Reshaping a minibinder against a nematode C6 domain protein

The target is a C6 domain-containing protein from Caenorhabditis remanei. Its binding site combines strands, a short helix and neighbouring loops, and the binder is an 80-residue helical miniprotein. All structures and effects on binding described here come from computation, not experiment.

Target sequence: MFRLNVFLTSIVFFESFYFDTVNACLATSSPATPIVSTEAPVLRRCLPTDLPLESGETTTDREIEVTYLMYQTTQIPGTLDTTATMNLQCTADTGFFASMSINEGVEVAENVPPAQTVTISASCSSVDMVWQYTLVSMGVSTTVPLTRVWCQG

Starting binder: NRPPKGFDLKKWARSVIKLMLQALEKKGVEDIDEALEEMVQAFFDERFPDDEDFAPGYTREDVRKEFREVLEEVLAERRQ

Co-folded model of the target and the binder:
């Protein structure tokens, strides 16, 4: 294994194939199968940072931070678009309950029963680039467009 | 513990029911009033299965009553 530092010195300068990638590649005497990293087309993605996580109001008492969790994207087959999901969460101080609001001050269903932590599900298609609040009732999923999300605690 | 400052059960119920109505209207459901009643009932049953985990100062029946009252208000507004 270590004698294959020959792999580092003698083969590297002779091989015309190399990529600045993180993939480990084992190349030995001729011809090693190189690990080729091919760049796929850039996918369009909704970003968590495209959704304002603040009230935008100066009068919002005890506004607390909203964070995103579990951000994931999945390519829509046959396209350059993706669907994204994430959770939005806020946690009030010990002894307080969190209250999350969306858009112009509409309360989310998860505010009741009262809890120190409120978590909602959000989704976004890169076709529209609009984050949606997901409300699930008896296996039926419904969505509401989001313009902002904030929390009080 | 205590509810968040400014918490209003009726305001919360109206927010939730209006969100459900908006979603049903977007989907083009044929009998919106019936679908909304079913959705509200299902939501209530799923989130409030027992009396003991309700908001401070509110029983499960208080929340049910509030949902029913707000639902009736929203349905009446639709028919105007």
């Amino acid at each position: 294994m270590f004698r294959l530092n020959v792999f580092l010195t003698s083969i590297v300068f002779f091989e015309s194939f190399y990529f600045d990638t993180v993939n480990a590649c084992l190349a030995t005497s001729s011809p090693a199968t190189p690990i080729v990293s091919t760049e796929a087309p850039v996918l369009r993605r909704c970003l968590p940072t495209d959704l304002p996580l603040e009230s935008g109001e100066t009068t919002t008492d005890r506004e607390i931070e909203v964070t995103y969790l579990m951000y994931q994207t999945t390519q829509i087959p046959g396209t350059l678009d993706t669907t994204a999901t994430m959770n939005l969460q806020c946690t009030a101080d010990t002894g307080f309950f969190a209250s999350m609001s969306i858009n112009e001050g509409v309360e989310v269903a998860e505010n009741v029963p009262p809890a120190q932590t409120v978590t909602i599900s959000a989704s976004c298609s890169s076709v529209d680039m609009v984050w949606q609040y997901t409300l699930v009732s008896m296996g039926v999923s419904t969505t509401v467009p989001l313009t902002r999300v904030w929390c009080q605690g | 513990n205590r509810p968040p400052k400014g918490f209003d059960l009726k305001k919360w119920a109206r927010s939730v029911i209006k969100l459900m109505l908006q979603a049903l209207e977007k989907k083009g459901v044929e009998d919106i009033d019936e679908a909304l009643e079913e959705m509200v009932q299902a939501f209530f049953d799923e989130r409030f299965p027992d009396d003991e985990d309700f908001a401070p100062g509110y029983t499960r029946e208080d929340v049910r009553k509030e949902f029913r009252e707000v639902l009736e208000e929203v349905l009446a507004e639709r028919r105007q």

Initially, the binder's first helix lies along target V106 to V112 and reaches T142, its second helix meets target L135 and M138, and its N-terminal loop rests on target F97.

The first mutant changes F to Y at position 43 and E to R at position 46. Binding is predicted to be severely impaired, with no reliable pose. Binder F43 originally lies against target A109 and L135, and E46 hydrogen bonds to the target's M138 backbone. A hydroxyl may be unwelcome in that nonpolar patch, though either substitution could be responsible.

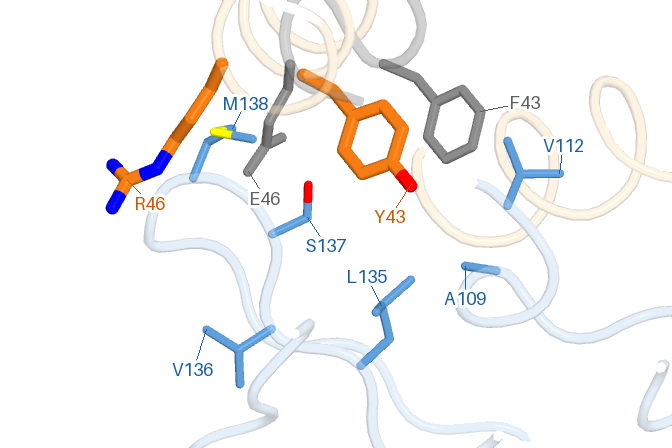
F to Y at position 43 and E to R at 46 near target A109, L135 and M138, with old side chains gray, new ones orange and target residues blue. Here and below, any dashes link polar atoms that lie close in one sampled model; the text goes by what most predictions agree on, which may be fewer bonds.

Changing A to R at position 23 and K to R at position 27 probably gives a much worse binder, which the model cannot place confidently. Binder A23 sits against target T142, while K27 hydrogen bonds to the target's S141 backbone. Arginine may simply not fit where alanine does.

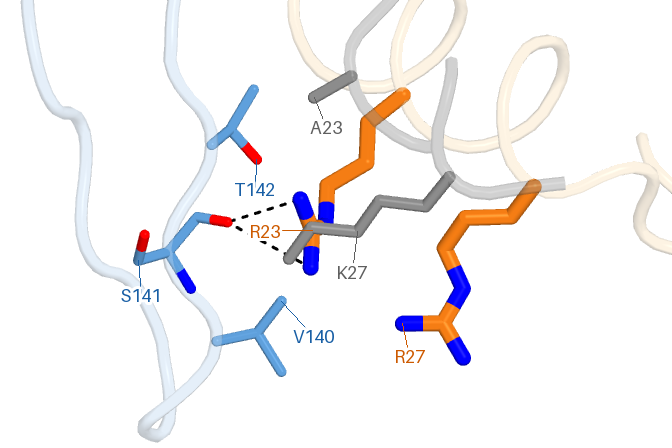
A to R at position 23 and K to R at 27, beside target S141 and T142.

Substituting S to R at position 15 and R to S at position 47 is predicted to compromise affinity heavily, leaving no dependable pose. Binder S15 and R47 hydrogen bond to the backbones of target E107 and V112, respectively. Both anchors are plausibly at risk, one from added bulk and the other from lost reach.

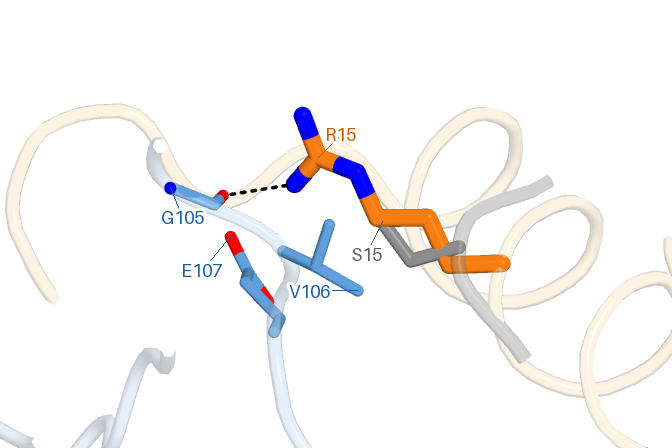
S to R at position 15, beside target V106 and E107.

W to Y at position 12 with M to I at position 39 seems, in the model, to enhance affinity. Binder Y12 retains tryptophan's contacts with target E107, A109 and V112, adds N111, and keeps the hydrogen bond to A109's backbone while losing that to V108. Binder position 39 trades target T142 for V140, a natural partner for isoleucine. The credit cannot be divided, and both substitutions carry forward.

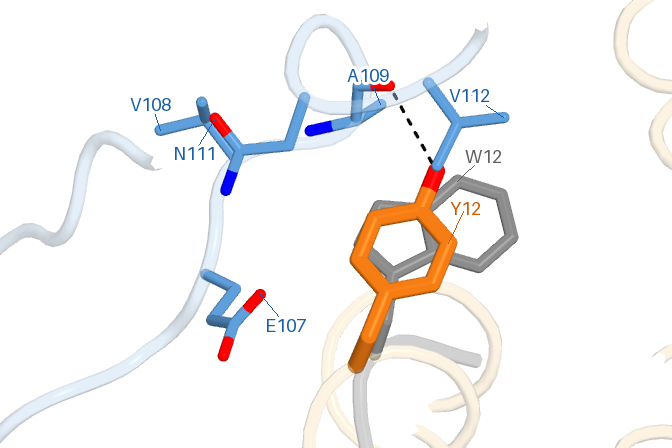
W to Y at position 12, beside target E107, A109, N111 and V112.

With K to R at position 10 and M to L at position 20, the predicted interaction benefits. Neither original residue touches the target consistently, and afterwards only binder L20 grazes target S137. Binder Q22 gains a hydrogen bond to target T142, while binder K5 loses its salt bridge to target D61. The helix may settle differently, but the contacts offer no clear explanation. Both substitutions stay.

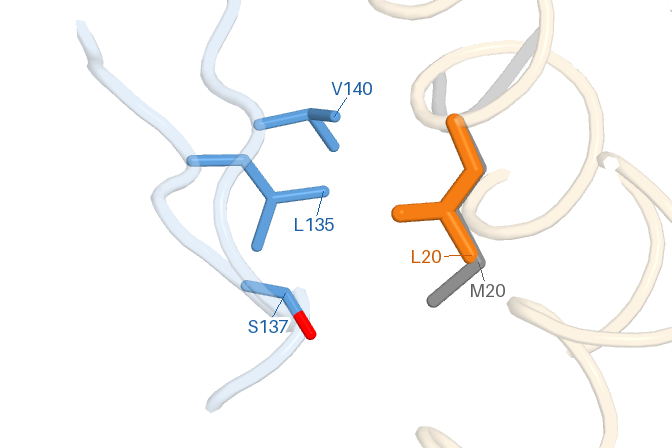
M to L at position 20, near target L135, S137 and V140.

Relative to the best design so far, V to I at position 16 with A to L at position 23 makes a poorer predicted binder. Binder I16 meets target A109 more fully than valine does. However, A23 nestles against target V140, S141 and T142, whereas L23 reaches only T142, and the hydrogen bond from binder Q22 disappears. Leucine may hold the helix away from this strand.

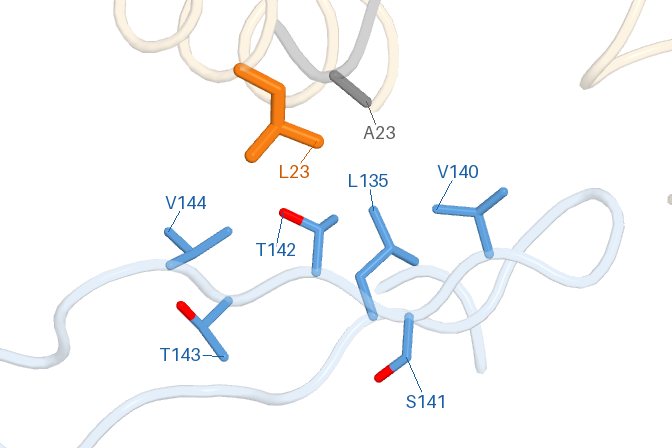
A to L at position 23, beside target V140, S141 and T142.

Under P to V at position 4 and L to Y at position 19, computed binding is greatly impaired. Binder V4 adds target S99 to proline's contact with F97, and Y19 adds target L135 and V144 to leucine's V106 and Y133. Yet binder S15 loses its hold on target V106 and E107, hydrogen bond included. The larger ring may gain its contacts by displacing a more valuable anchor.

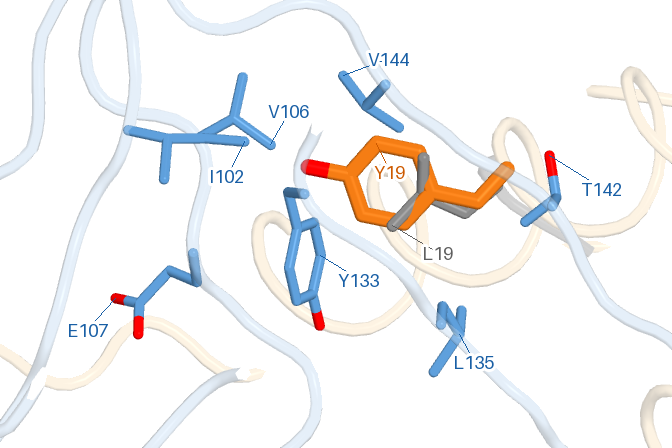
L to Y at position 19, among target V106, Y133, L135 and V144.

The mutant with K to I at position 11 and S to T at position 15 is predicted to be a far worse binder, with no trustworthy pose. Isoleucine's side chain cannot reproduce binder K11's hydrogen bond to the target's G105 backbone. Threonine keeps a hydroxyl, but its extra methyl may crowd target V106 and E107, as arginine might have earlier.

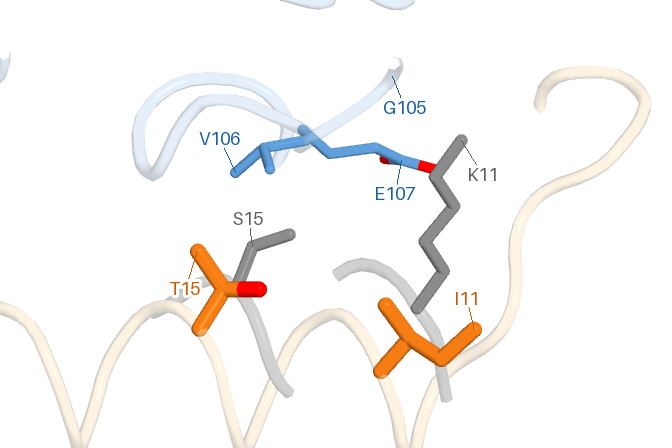
K to I at position 11 and S to T at 15, beside target G105, V106 and E107.

Changing A to G at position 23 and E to L at position 46 boosts predicted affinity. The backbones of binder G23 and L19 now hydrogen bond to target T142, replacing the bond from Q22, and binder L24 reaches target V140. Binder L46 gives up glutamate's contact with target M138. Removing the methyl at 23 plausibly lets the helix approach more closely, although that substitution is not tested alone. Both are kept.

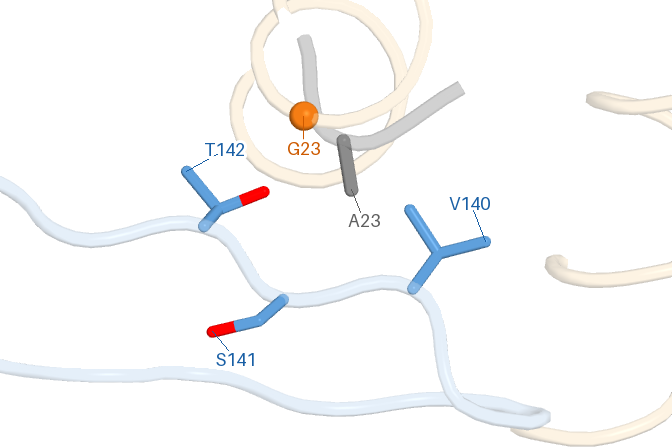
A to G at position 23, beside target V140, S141 and T142.

K to R at position 5 with D to E at position 62 is expected to diminish affinity. Binder K5 has no lasting contact, whereas R5 lies against target R62, bringing positive charges together. Binder position 62 stays off the interface, and binder R47 loses packing against target V112. Repulsion is possible, but this pair cannot establish it.

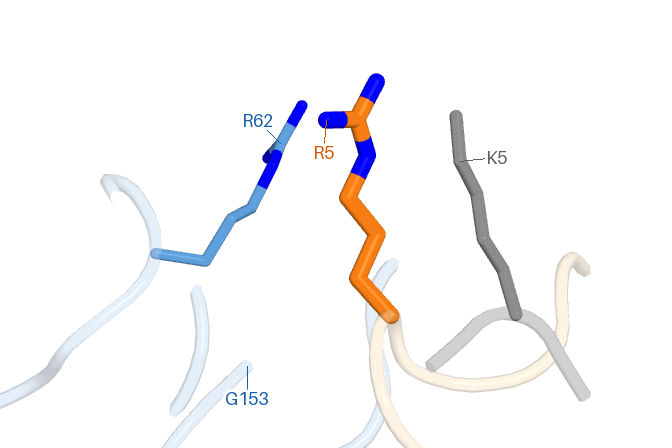
K to R at position 5, with the old binder overlaid on the new pose, near target R62 and G153.

With V to N at position 16 and G to R at position 23, the modelled interaction suffers badly, and no convincing pose emerges. Asparagine puts a polar group where binder V16 touches target A109. Arginine adds bulk where the binder backbone bonds to target T142, again suggesting that position 23 has little room.

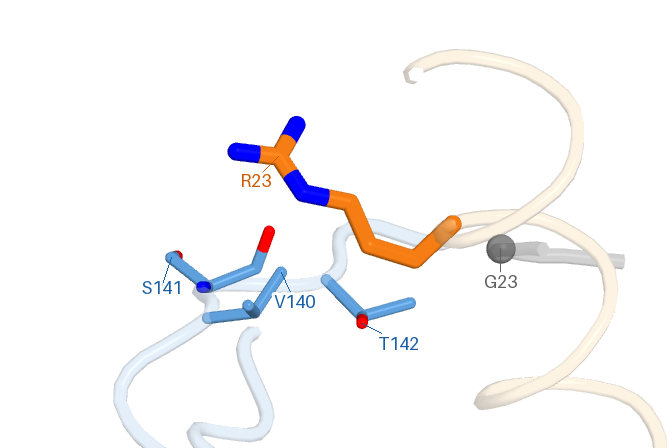
G to R at position 23, beside target V140, S141 and T142.

Compared with the best design so far, K to R at position 5 with V to L at position 63 makes a better predicted binder. Binder R5 again neighbours target R62, but now also rests on F96 and hydrogen bonds to the G153 backbone. Binder position 63 makes no steady contact either way. Since the same arginine accompanies both a loss and a gain, its value seems to depend on its partner substitution or the loop's placement. Both substitutions carry forward.

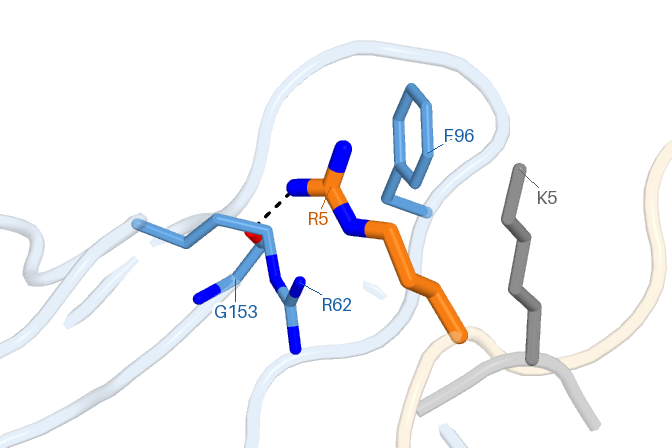
K to R at position 5, beside target R62, F96 and G153.

Under K to E at position 18 and E to A at position 34, predicted binding is impaired. Neither binder position steadily touches the target before or after, so contacts do not account for the loss.

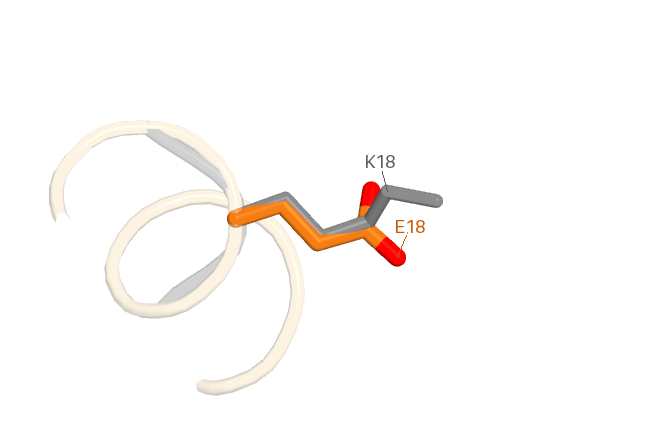
K to E at position 18, with no target residue close enough to show.

R to F at position 5 with P to M at position 56 probably yields a worse binder. Binder F5 only brushes target R62, F96, F97 and G153, and binder position 56 stays out of contact. Removing the charge clash may not repay the loss of arginine's packing and hydrogen bond.

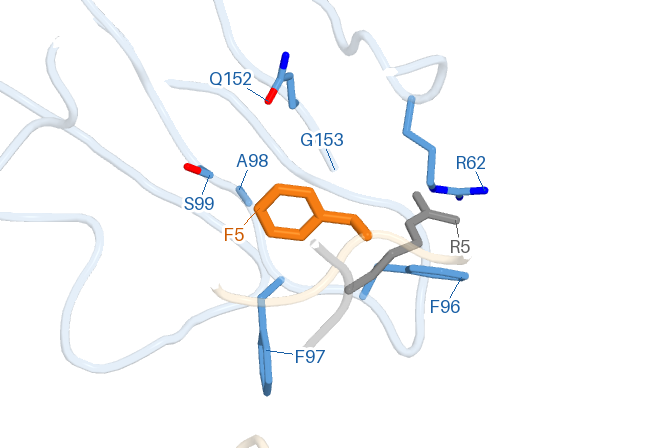
R to F at position 5, near target R62, F96, F97 and G153.

Substituting Q to D at position 41 and R to K at position 64 largely spares predicted affinity. Neither binder position engages the target with either residue, which fits the outcome. The best design so far stands.

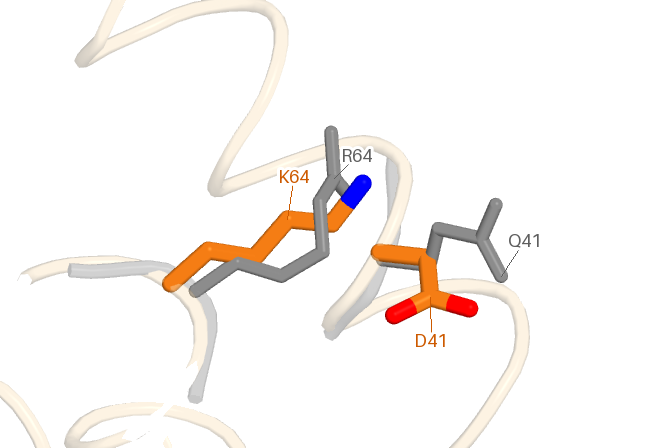
Q to D at position 41 and R to K at 64, with no target residue close enough to show.

V to A at position 40 with D to A at position 51 seems to leave computed affinity about intact. Both binder positions remain off the interface. Binder K11 and K27 gain hydrogen bonds to the target backbone while I39 loses target S137, and the mutant is not adopted.

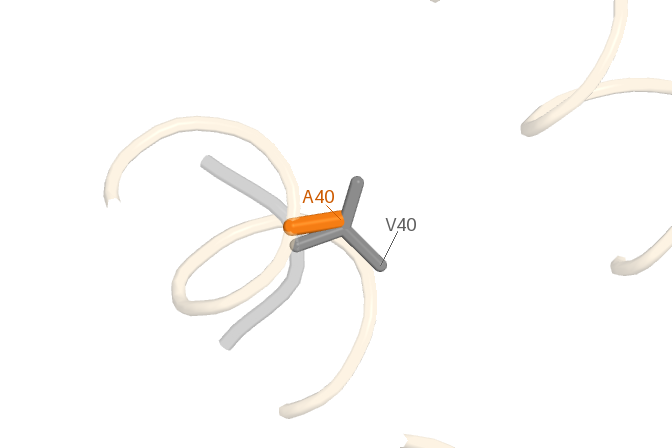
V to A at position 40, with no target residue close enough to show.

With F to L at position 7 and D to N at position 8, the predicted interaction is essentially unaffected. Binder L7 swaps phenylalanine's contact with target V112 for P114, perhaps an even nonpolar exchange, and N8 skims target E107 just as aspartate does. Neither is kept.

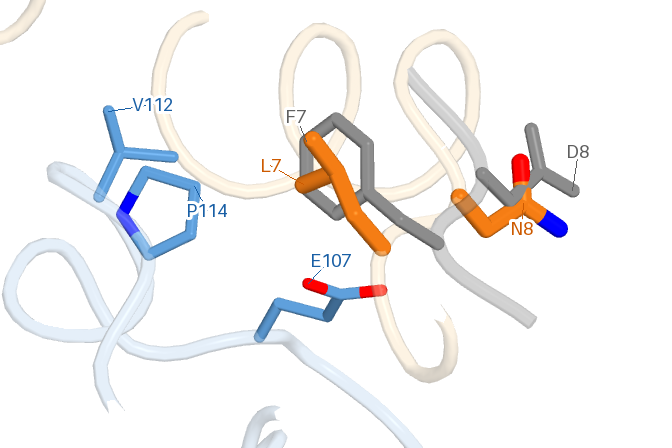
F to L at position 7 and D to N at 8, near target E107, V112 and P114.

The overall best design carries R5, R10, Y12, L20, G23, I39, L46 and L63. It is predicted to bind far better than the start, with a confidently modelled interface.

Final binder: NRPPRGFDLRKYARSVIKLLLQGLEKKGVEDIDEALEEIVQAFFDLRFPDDEDFAPGYTREDLRKEFREVLEEVLAERRQ

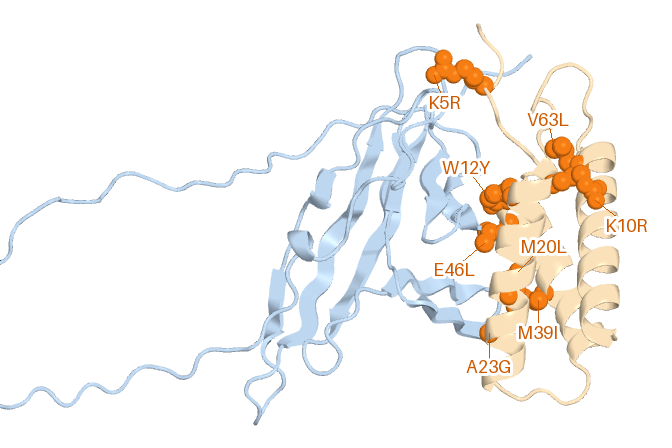
The final complex, with the target pale blue, the binder pale orange and side chains that differ from the start as orange spheres.

Against this target, the predictions favor a closely fitting first helix. On the binder, that means tyrosine at 12 over target A109 to V112, serine at 15 bonding to the E107 backbone, valine at 16, leucine at 19, and glycine at 23 against T142. They also favor nonpolar L20, L24, I39 and F43 facing target L135, V140 and A109, with binder R47 reaching the V112 backbone. Arginine at binder position 5 appears useful when it can reach target F96 and G153.

The predictions argue against larger side chains at binder positions 15, 19 and 23, and against assuming that a residue outside the interface is free to change. Because every substitution is tested with a partner, these preferences for individual positions remain inferences.